# Nanobody replacements against a DUF982 protein

The target was a DUF982 domain-containing protein from Mesorhizobium.

Target sequence: MKTGVPLKVRMNGDIEEIDSVSEAADFLQRWPLERRGHVYRSALNACSAAIAAQISEADAMKVFTGFARVANILVADGGSTMTPEAKTMQSHMPKQGRQAPK

Starting nanobody, numbered sequentially along the chain: QVQLQESGGGLVQAGGSLRLSCTTSGFTSSILVLSWFRQAPGEEREFVGAILVYNGGTDYADSVKGRFTISRDNAKNTFYLQMNSLKTEDTAVYYCAAFTADNTNPYPVYDYWGQGTQVTVSS

Structure prediction before any mutation:
């Protein structure tokens, strides 16, 4: 992630490019309070830890990307929202569904 | 073989305590977040708490805050959920789940899950 294409996420209809843990943390600080579940908190803590050099920026950005996928805000090149299969995010609990690994 | 295995469940009276263990084995990448979830019959799986492995920070659901504590064995691949002041509503199957540095799975967010251990709290 640190050497590849910047991560693109959507907030309130706008597309933002996230190139660093500092930018990811800034994005998270603007995230709606009512949607701040445990995945959000893990992402914020990971970004803060990377700023404090406790983990790599790459690892923190993976946790942030996990948040972005759960929140369904990840944008592919070309402006389309990537569609995670099955569950709409429930910020308080991931749902075990027919994402059905077989 | 990457595995998470919970143990330590059982029957306990309300007000009592139990300690659950989650033993990790076979991991070739770092575990970044280790979480506990629970599921009661007929209910959706519920977040209980998490430990941010890289700095030891913890996070808890409001329903268990102050009663449950997550910790890690520094020398081993074992995580604990200490459950104190147990209530009948804590009855559930408890699962541990890991988010690793190599996680590419969009759903569920955690890329590894244990099989679960039953906790039953009687009144």
């Amino acid at each position: 992630m640190k050497t590849g294409v910047p991560l693109k996420v959507r907030m309130n209809g706008d597309i933002e490019e996230i190139d660093s843990v500092s930018e990811a943390a800034d994005f998270l600080q603007r995230w709606p309070l009512e949607r701040r579940g445990h995945v959000y908190r893990s992402a914020l803590n990971a970004c803060s830890a990377a700023i404090a050099a406790q983990i790599s920026e790459a690892d923190a950005m993976k946790v942030f990307t996990g948040f972005a996928r759960v929140a369904n805000i990840l944008v592919a090149d070309g402006g389309s929202t990537m569609t995670p299969e099955a569950k709409t995010m429930q910020s308080h609990m991931p749902k075990q569904g027919r994402q059905a690994p077989k | 073989q990457v595995q998470l295995q919970e143990s330590g469940g059982g029957l306990v009276q309300a007000g009592g305590s139990l300690r659950l263990s989650c033993t990790t084995s076979g991991f070739t990448s770092s575990i970044l977040v280790l979480s506990w979830f629970r599921q009661a019959p007929g209910e959706e799986r519920e977040f209980v708490g998490a430990i941010l492995v890289y700095n030891g920070g913890t996070d808890y659901a409001d329903s268990v805050k102050g009663r449950f504590t997550i910790s890690r064995d520094n020398a081993k691949n074992t995580f604990y959920l200490q459950m104190n002041s147990l209530k009948t509503e804590d009855t559930a199957v408890y699962y541990c789940a890991a988010f690793t540095a190599d996680n590419t799975n969009p759903y569920p967010v955690y890329d590894y899950w244990g099989q679960g251990t039953q906790v039953t709290v009687s009144s």

All structures and binding changes were computed predictions, and none was measured in the lab.

1. The first mutant was D102->Q + Y107->N + Y110->F, all in the binder's CDR3. Y107 had rested on target P84, while D102 and Y110 had grazed target K62 and H38, respectively. The set was predicted to destabilize the complex greatly, so the start remained the current lead. No reliable pose emerged, and no single replacement could be blamed.

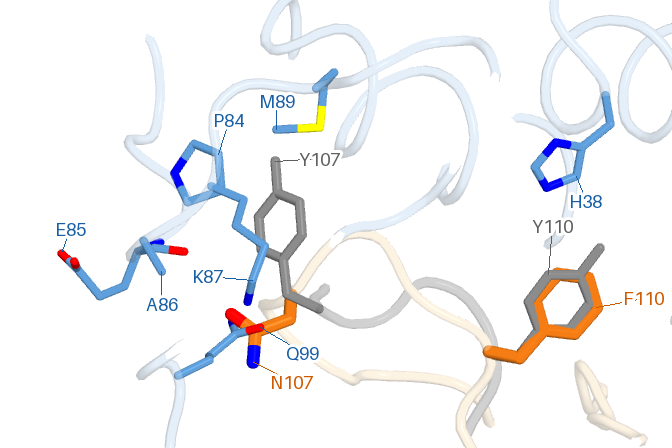
Y107->N + Y110->F are overlaid on the earlier pose near target H38 and P84, with old side chains gray, new ones orange and target residues blue. Throughout, dashed lines are the polar contacts of just the one model drawn; the text follows the consensus of the predictions, so the two can differ.

2. Next came N55->Q in CDR2, where the asparagine had hydrogen-bonded to target Q54. The prediction was a large destabilization, with no dependable pose. Glutamine kept the amide but added a carbon, so the extra length may have fitted poorly here.

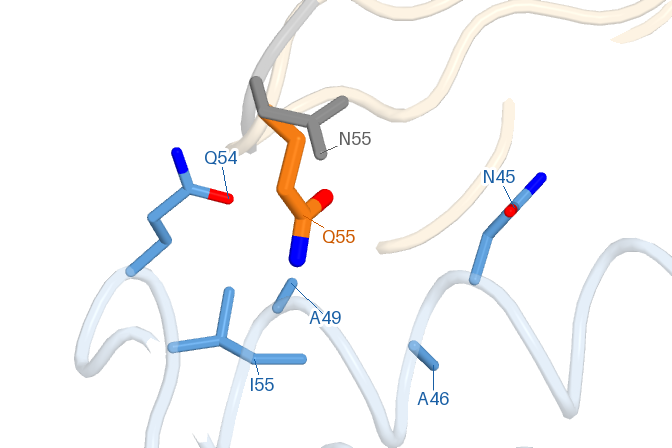
N55->Q is overlaid on the earlier pose beside target A49, Q54 and I55.

3. D59->Q + A101->W + Y107->T spanned CDR2 and CDR3. Binder D59 had formed a salt bridge with target R41, the A101 backbone had hydrogen-bonded to target K62, and Y107 had lain against target P84. This mutant was predicted to destabilize the complex severely and could not be placed reliably. The lost charge and the bulky tryptophan were both plausible causes, but neither was tested alone.

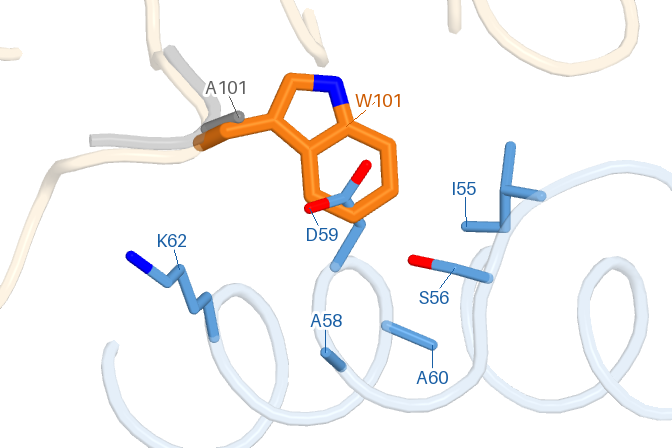
A101->W is shown on the earlier pose near target D59 and K62.

4. D102->Y changed only the CDR3 aspartate that had lightly touched target K62. Strong destabilization was predicted, and the pose was uncertain. So faint a contact hardly explained this, although a negative charge near the lysine, or an effect on loop shape, may have mattered.

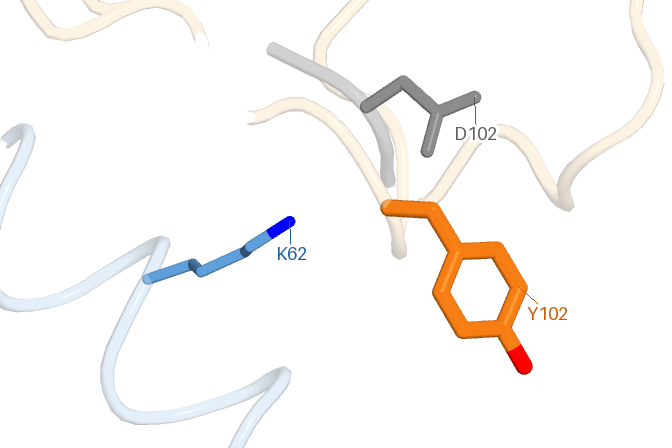
D102->Y is shown beside target K62.

5. P108->D replaced a CDR3 proline that had no lasting contact with the target. It was predicted to stabilize the complex, and this mutant became the current lead. The aspartate found no steady partner either, but the pose moved and the binder's N105 backbone gained a hydrogen bond to target R69. Removing the proline's constraint may have let the loop settle differently.

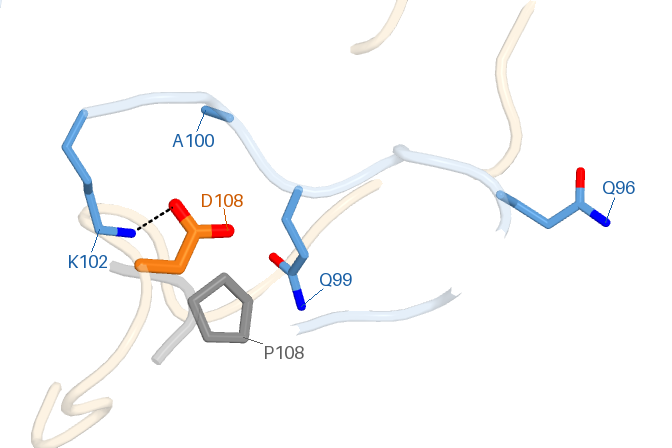
P108->D is shown with target Q96, Q99, A100 and K102.

6. D59->A + P106->R + V109->L altered the binder's salt bridge partner for target R41, a CDR3 proline that had brushed target R69, and a valine that had sat on target V39 and V70. Together they were predicted to destabilize the complex greatly, leaving no trustworthy pose. Losing the bridge or bringing two arginines together could have contributed.

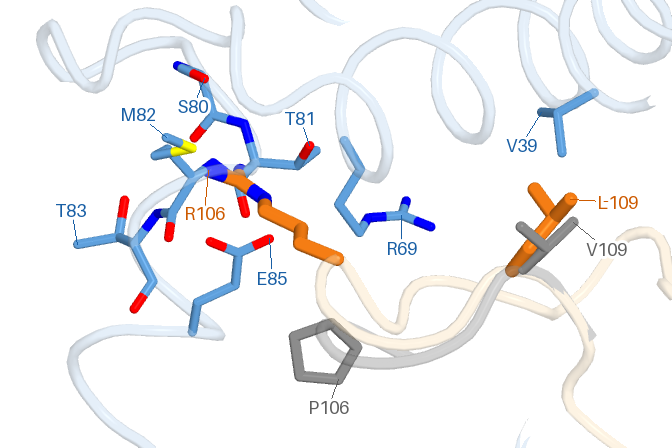
P106->R + V109->L are overlaid on the earlier pose near target V39 and R69.

7. L32->K + Y54->F + D108->I involved all three binding loops. L32 had leaned on target D59 and Y54 on target I55, while D108 had lacked a steady partner. The complex was predicted to be far less stable, and its geometry was unresolved. A lysine might have paired with target D59, but any such benefit was not evident in this combination.

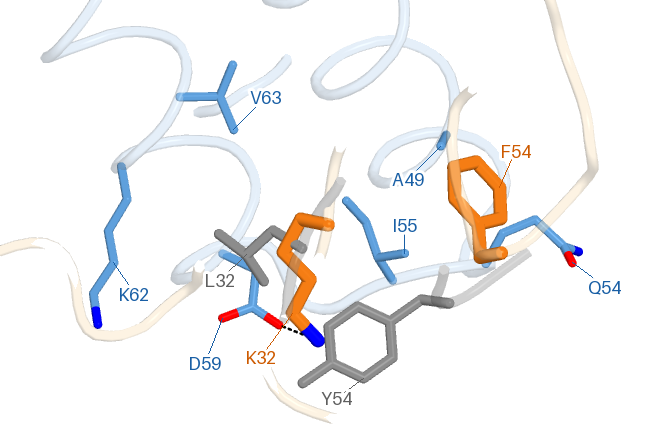
L32->K + Y54->F are shown with target I55, D59, K62 and V63.

8. F99->R exchanged a CDR3 ring that had lain against target K62 and V63. This alone was predicted to destabilize the complex sharply. No pose was credible, but swapping nonpolar packing for a positive charge beside a lysine was a likely cause.

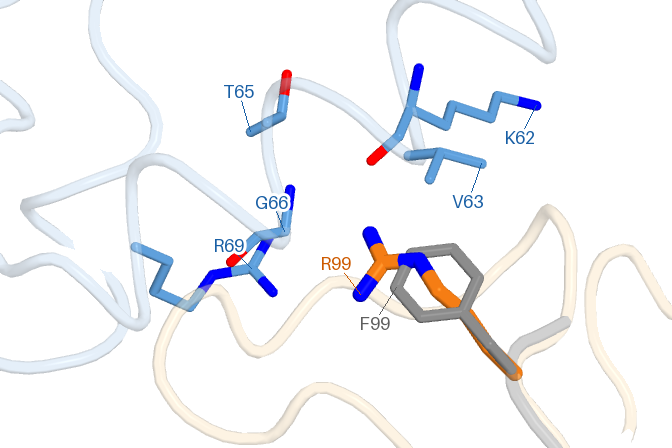
F99->R is shown on the earlier pose with target K62, V63 and R69.

9. V109->F enlarged the CDR3 side chain that had touched target V39 and V70. A large stabilization was predicted, and the replacement joined P108->D in the current lead. In a shifted pose, the ring met target V39, S42, V63, G66 and F67. Binder Y110 also gained a hydrogen bond to target H38, and framework Y95 reached target P101. The ring probably filled space between the helices, beside the small glycine, that valine had left open.

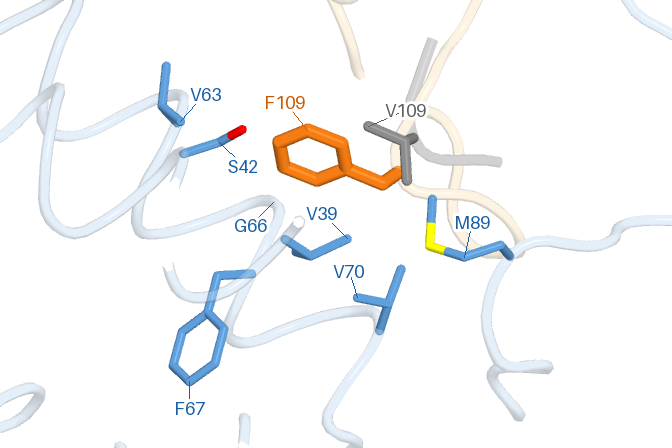
V109->F is shown among target V39, S42, V63, G66 and F67.

10. Y112->F removed a hydroxyl from a CDR3 residue with no consistent target contact. Predicted stability was essentially unchanged, and the current lead stayed. The pose moved, but phenylalanine also lacked a partner, suggesting that the hydroxyl had contributed little.

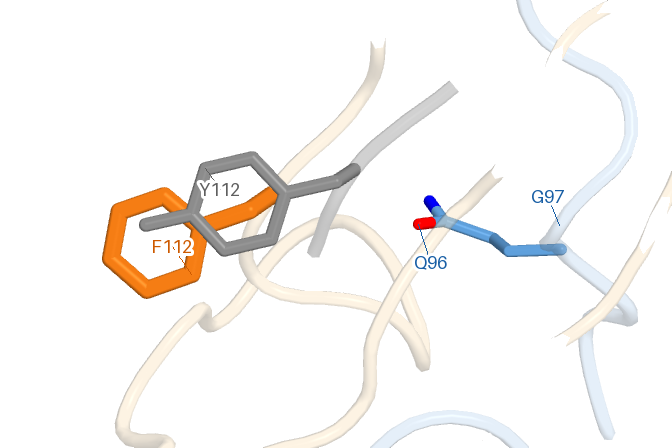
Y112->F is shown with target Q96 and G97.

11. P106->E put an acid in place of the CDR3 proline, which by then rested on target P84. It was predicted neither to stabilize nor to destabilize the complex appreciably, and was not kept. The glutamate only skimmed target R69, and binder F109 lost contact with target F67 as the pose adjusted. Opposite charges nearby were apparently not enough to make a salt bridge.

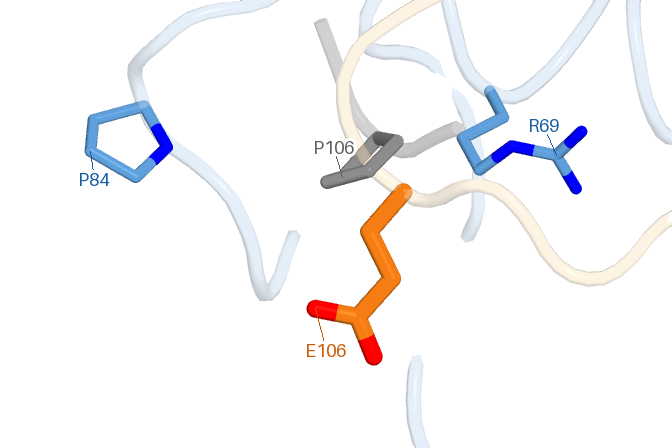
P106->E is shown with target R69 and P84.

12. V33->N + D59->H + Y110->S changed one position in each binding loop. V33 had grazed target S42, binder D59 had paired with target R41, and Y110 had packed against and hydrogen-bonded to target H38. Heavy destabilization was predicted, without a reliable pose. Every mutant lacking binder D59 had fared this way, which hinted that the salt bridge mattered, though other replacements were always present.

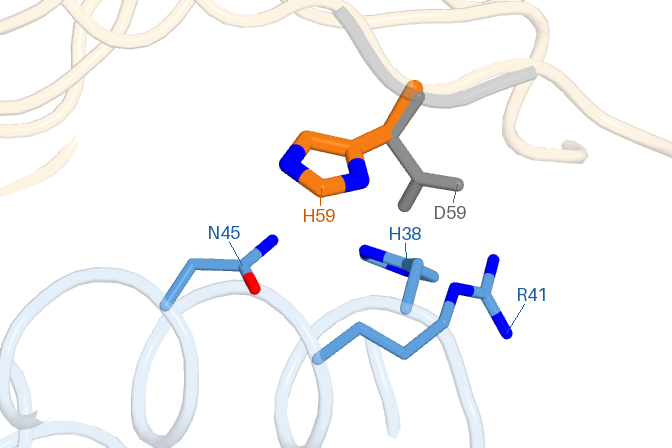
Binder D59->H is overlaid on the earlier pose near target H38, R41 and N45.

13. Y54->K + N55->A + G57->I remodelled CDR2. Y54 had covered target A46, A49 and I55, N55 had hydrogen-bonded to target Q54, and G57 had made no steady contact. The trio was predicted to stabilize the complex and was carried into the current lead. K54 formed a salt bridge with target D59, I57 packed against target N45, and A55 kept only light contacts. As the pose shifted, binder L32, V33 and L52 gained packing on target K62, V63 and A46, respectively. These gains probably outweighed the lost contacts, but the credit belonged to the set.

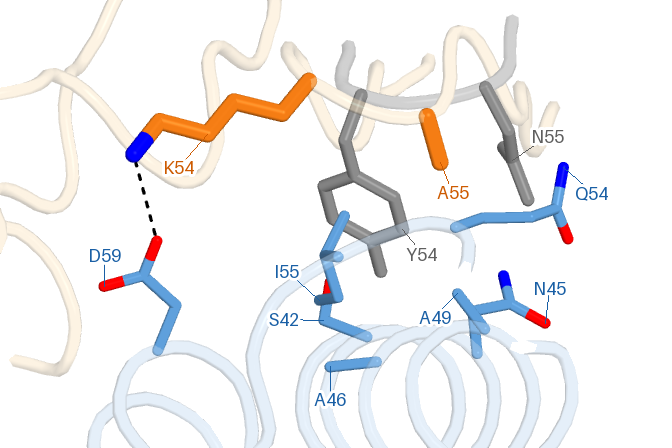
Y54->K + N55->A are shown with target A49, Q54, I55 and D59.

14. Y110->N shortened the CDR3 residue that had rested against target H38. The complex was predicted to be about as stable as before, so the current lead was retained. Asparagine made no steady contact. In the altered pose, binder P106 met target R69, while N105 lost its bond to that arginine and F109 left target F67. The tyrosine seemed dispensable, perhaps because framework residues also contacted target H38.

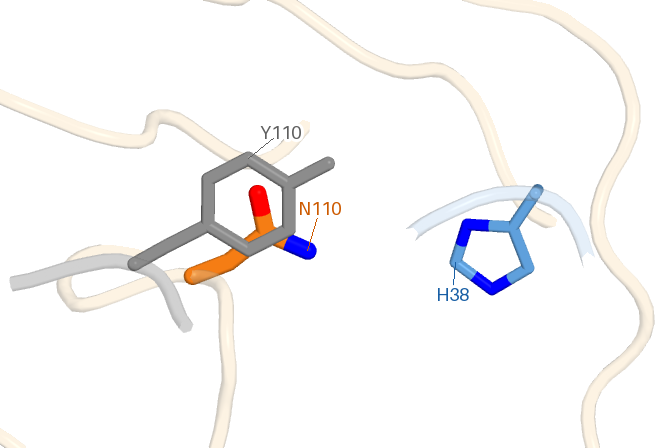
Y110->N is shown beside target H38.

15. F99->I + N105->H + F109->I lay within CDR3. F99 had covered target K62, V63 and G66, the N105 backbone had bonded to target R69, and F109 had spanned target V39, S42, V63, G66, F67 and V70. The mutant was predicted to destabilize the complex and was set aside. In the new pose, I99 had no steady contact, H105 touched the target only lightly, I109 kept just target V39 and G66, and binder V33 left target V63. Branched isoleucines probably could not match the rings' reach, although the three effects were not separated.

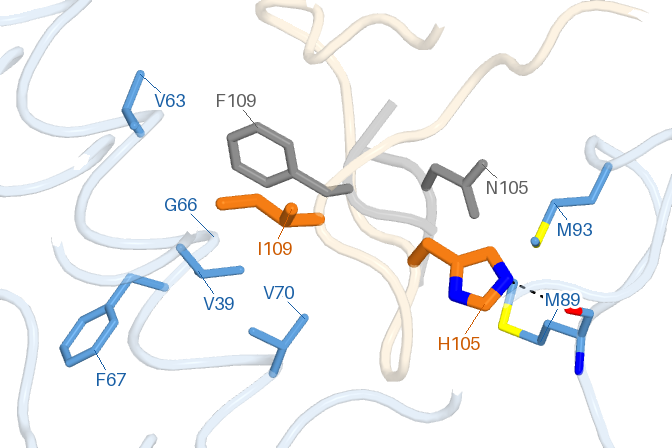
N105->H + F109->I are shown with target V39, G66, F67 and M93.

16. P106->G loosened the CDR3 backbone where proline had just reached target R69. Predicted stability held roughly level, and the replacement was not adopted. After a shift in pose, glycine brushed target R69, V70, P84 and E85. As with glutamate, the result suggested that this position did not need proline's rigidity.

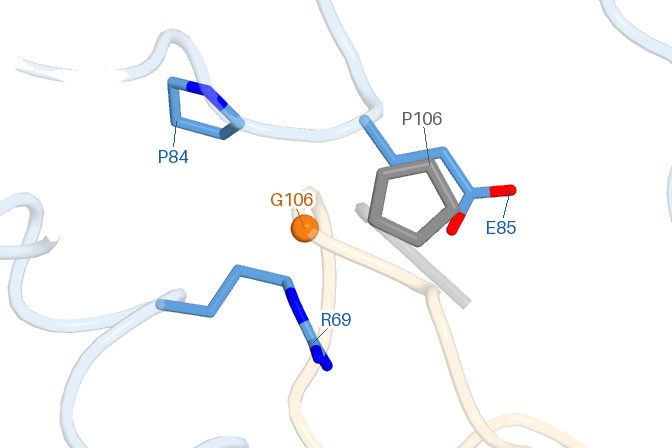
P106->G is shown with target R69, P84 and E85.

17. K54->L replaced the CDR2 lysine that had formed a salt bridge with target D59. The prediction showed little change in stability, and lysine stayed. The pose moved, leaving leucine in faint contact with target Q54, I55 and D59. The bridge therefore seemed unnecessary, and was unlikely to explain the earlier CDR2 gain by itself.

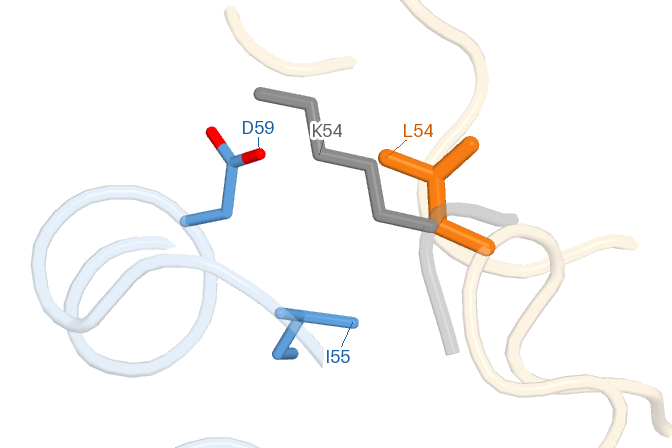
K54->L is shown with target I55 and D59.

The best design was mutant 13, carrying Y54->K + N55->A + G57->I + P108->D + V109->F. Its interface was modelled with confidence, and its complex was predicted to be far more stable than the starting one.

Final sequence: QVQLQESGGGLVQAGGSLRLSCTTSGFTSSILVLSWFRQAPGEEREFVGAILVKAGITDYADSVKGRFTISRDNAKNTFYLQMNSLKTEDTAVYYCAAFTADNTNPYDFYDYWGQGTQVTVSS

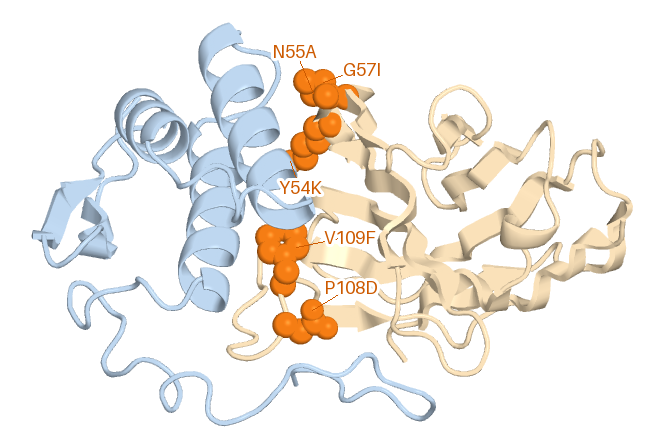
The whole final complex is shown with the target pale blue, the binder pale orange and the side chains that differ from the start as orange spheres.

Against this target, the predictions favored aromatic rings at binder positions 99 and 109, lying across the helical surface around target V39, V63 and G66. F109 gave the largest predicted gain of any single replacement. Nonpolar binder residues completed the packing: L32 and V33 on target V63, L52 and I57 on target N45, and framework F37 and F47 on target H38.

The predictions also favored aspartate over proline at binder position 108, keeping binder D102 and, less certainly, keeping binder D59 opposite target R41. The CDR2 set of K54, A55 and I57 was preferred, though leucine served about as well at 54. Binder positions 106, 110 and 112 tolerated the single replacements tried. The changes to avoid in the binder were arginine at 99, tyrosine at 102, glutamine at 55 and, probably, trading both central rings for smaller branched side chains.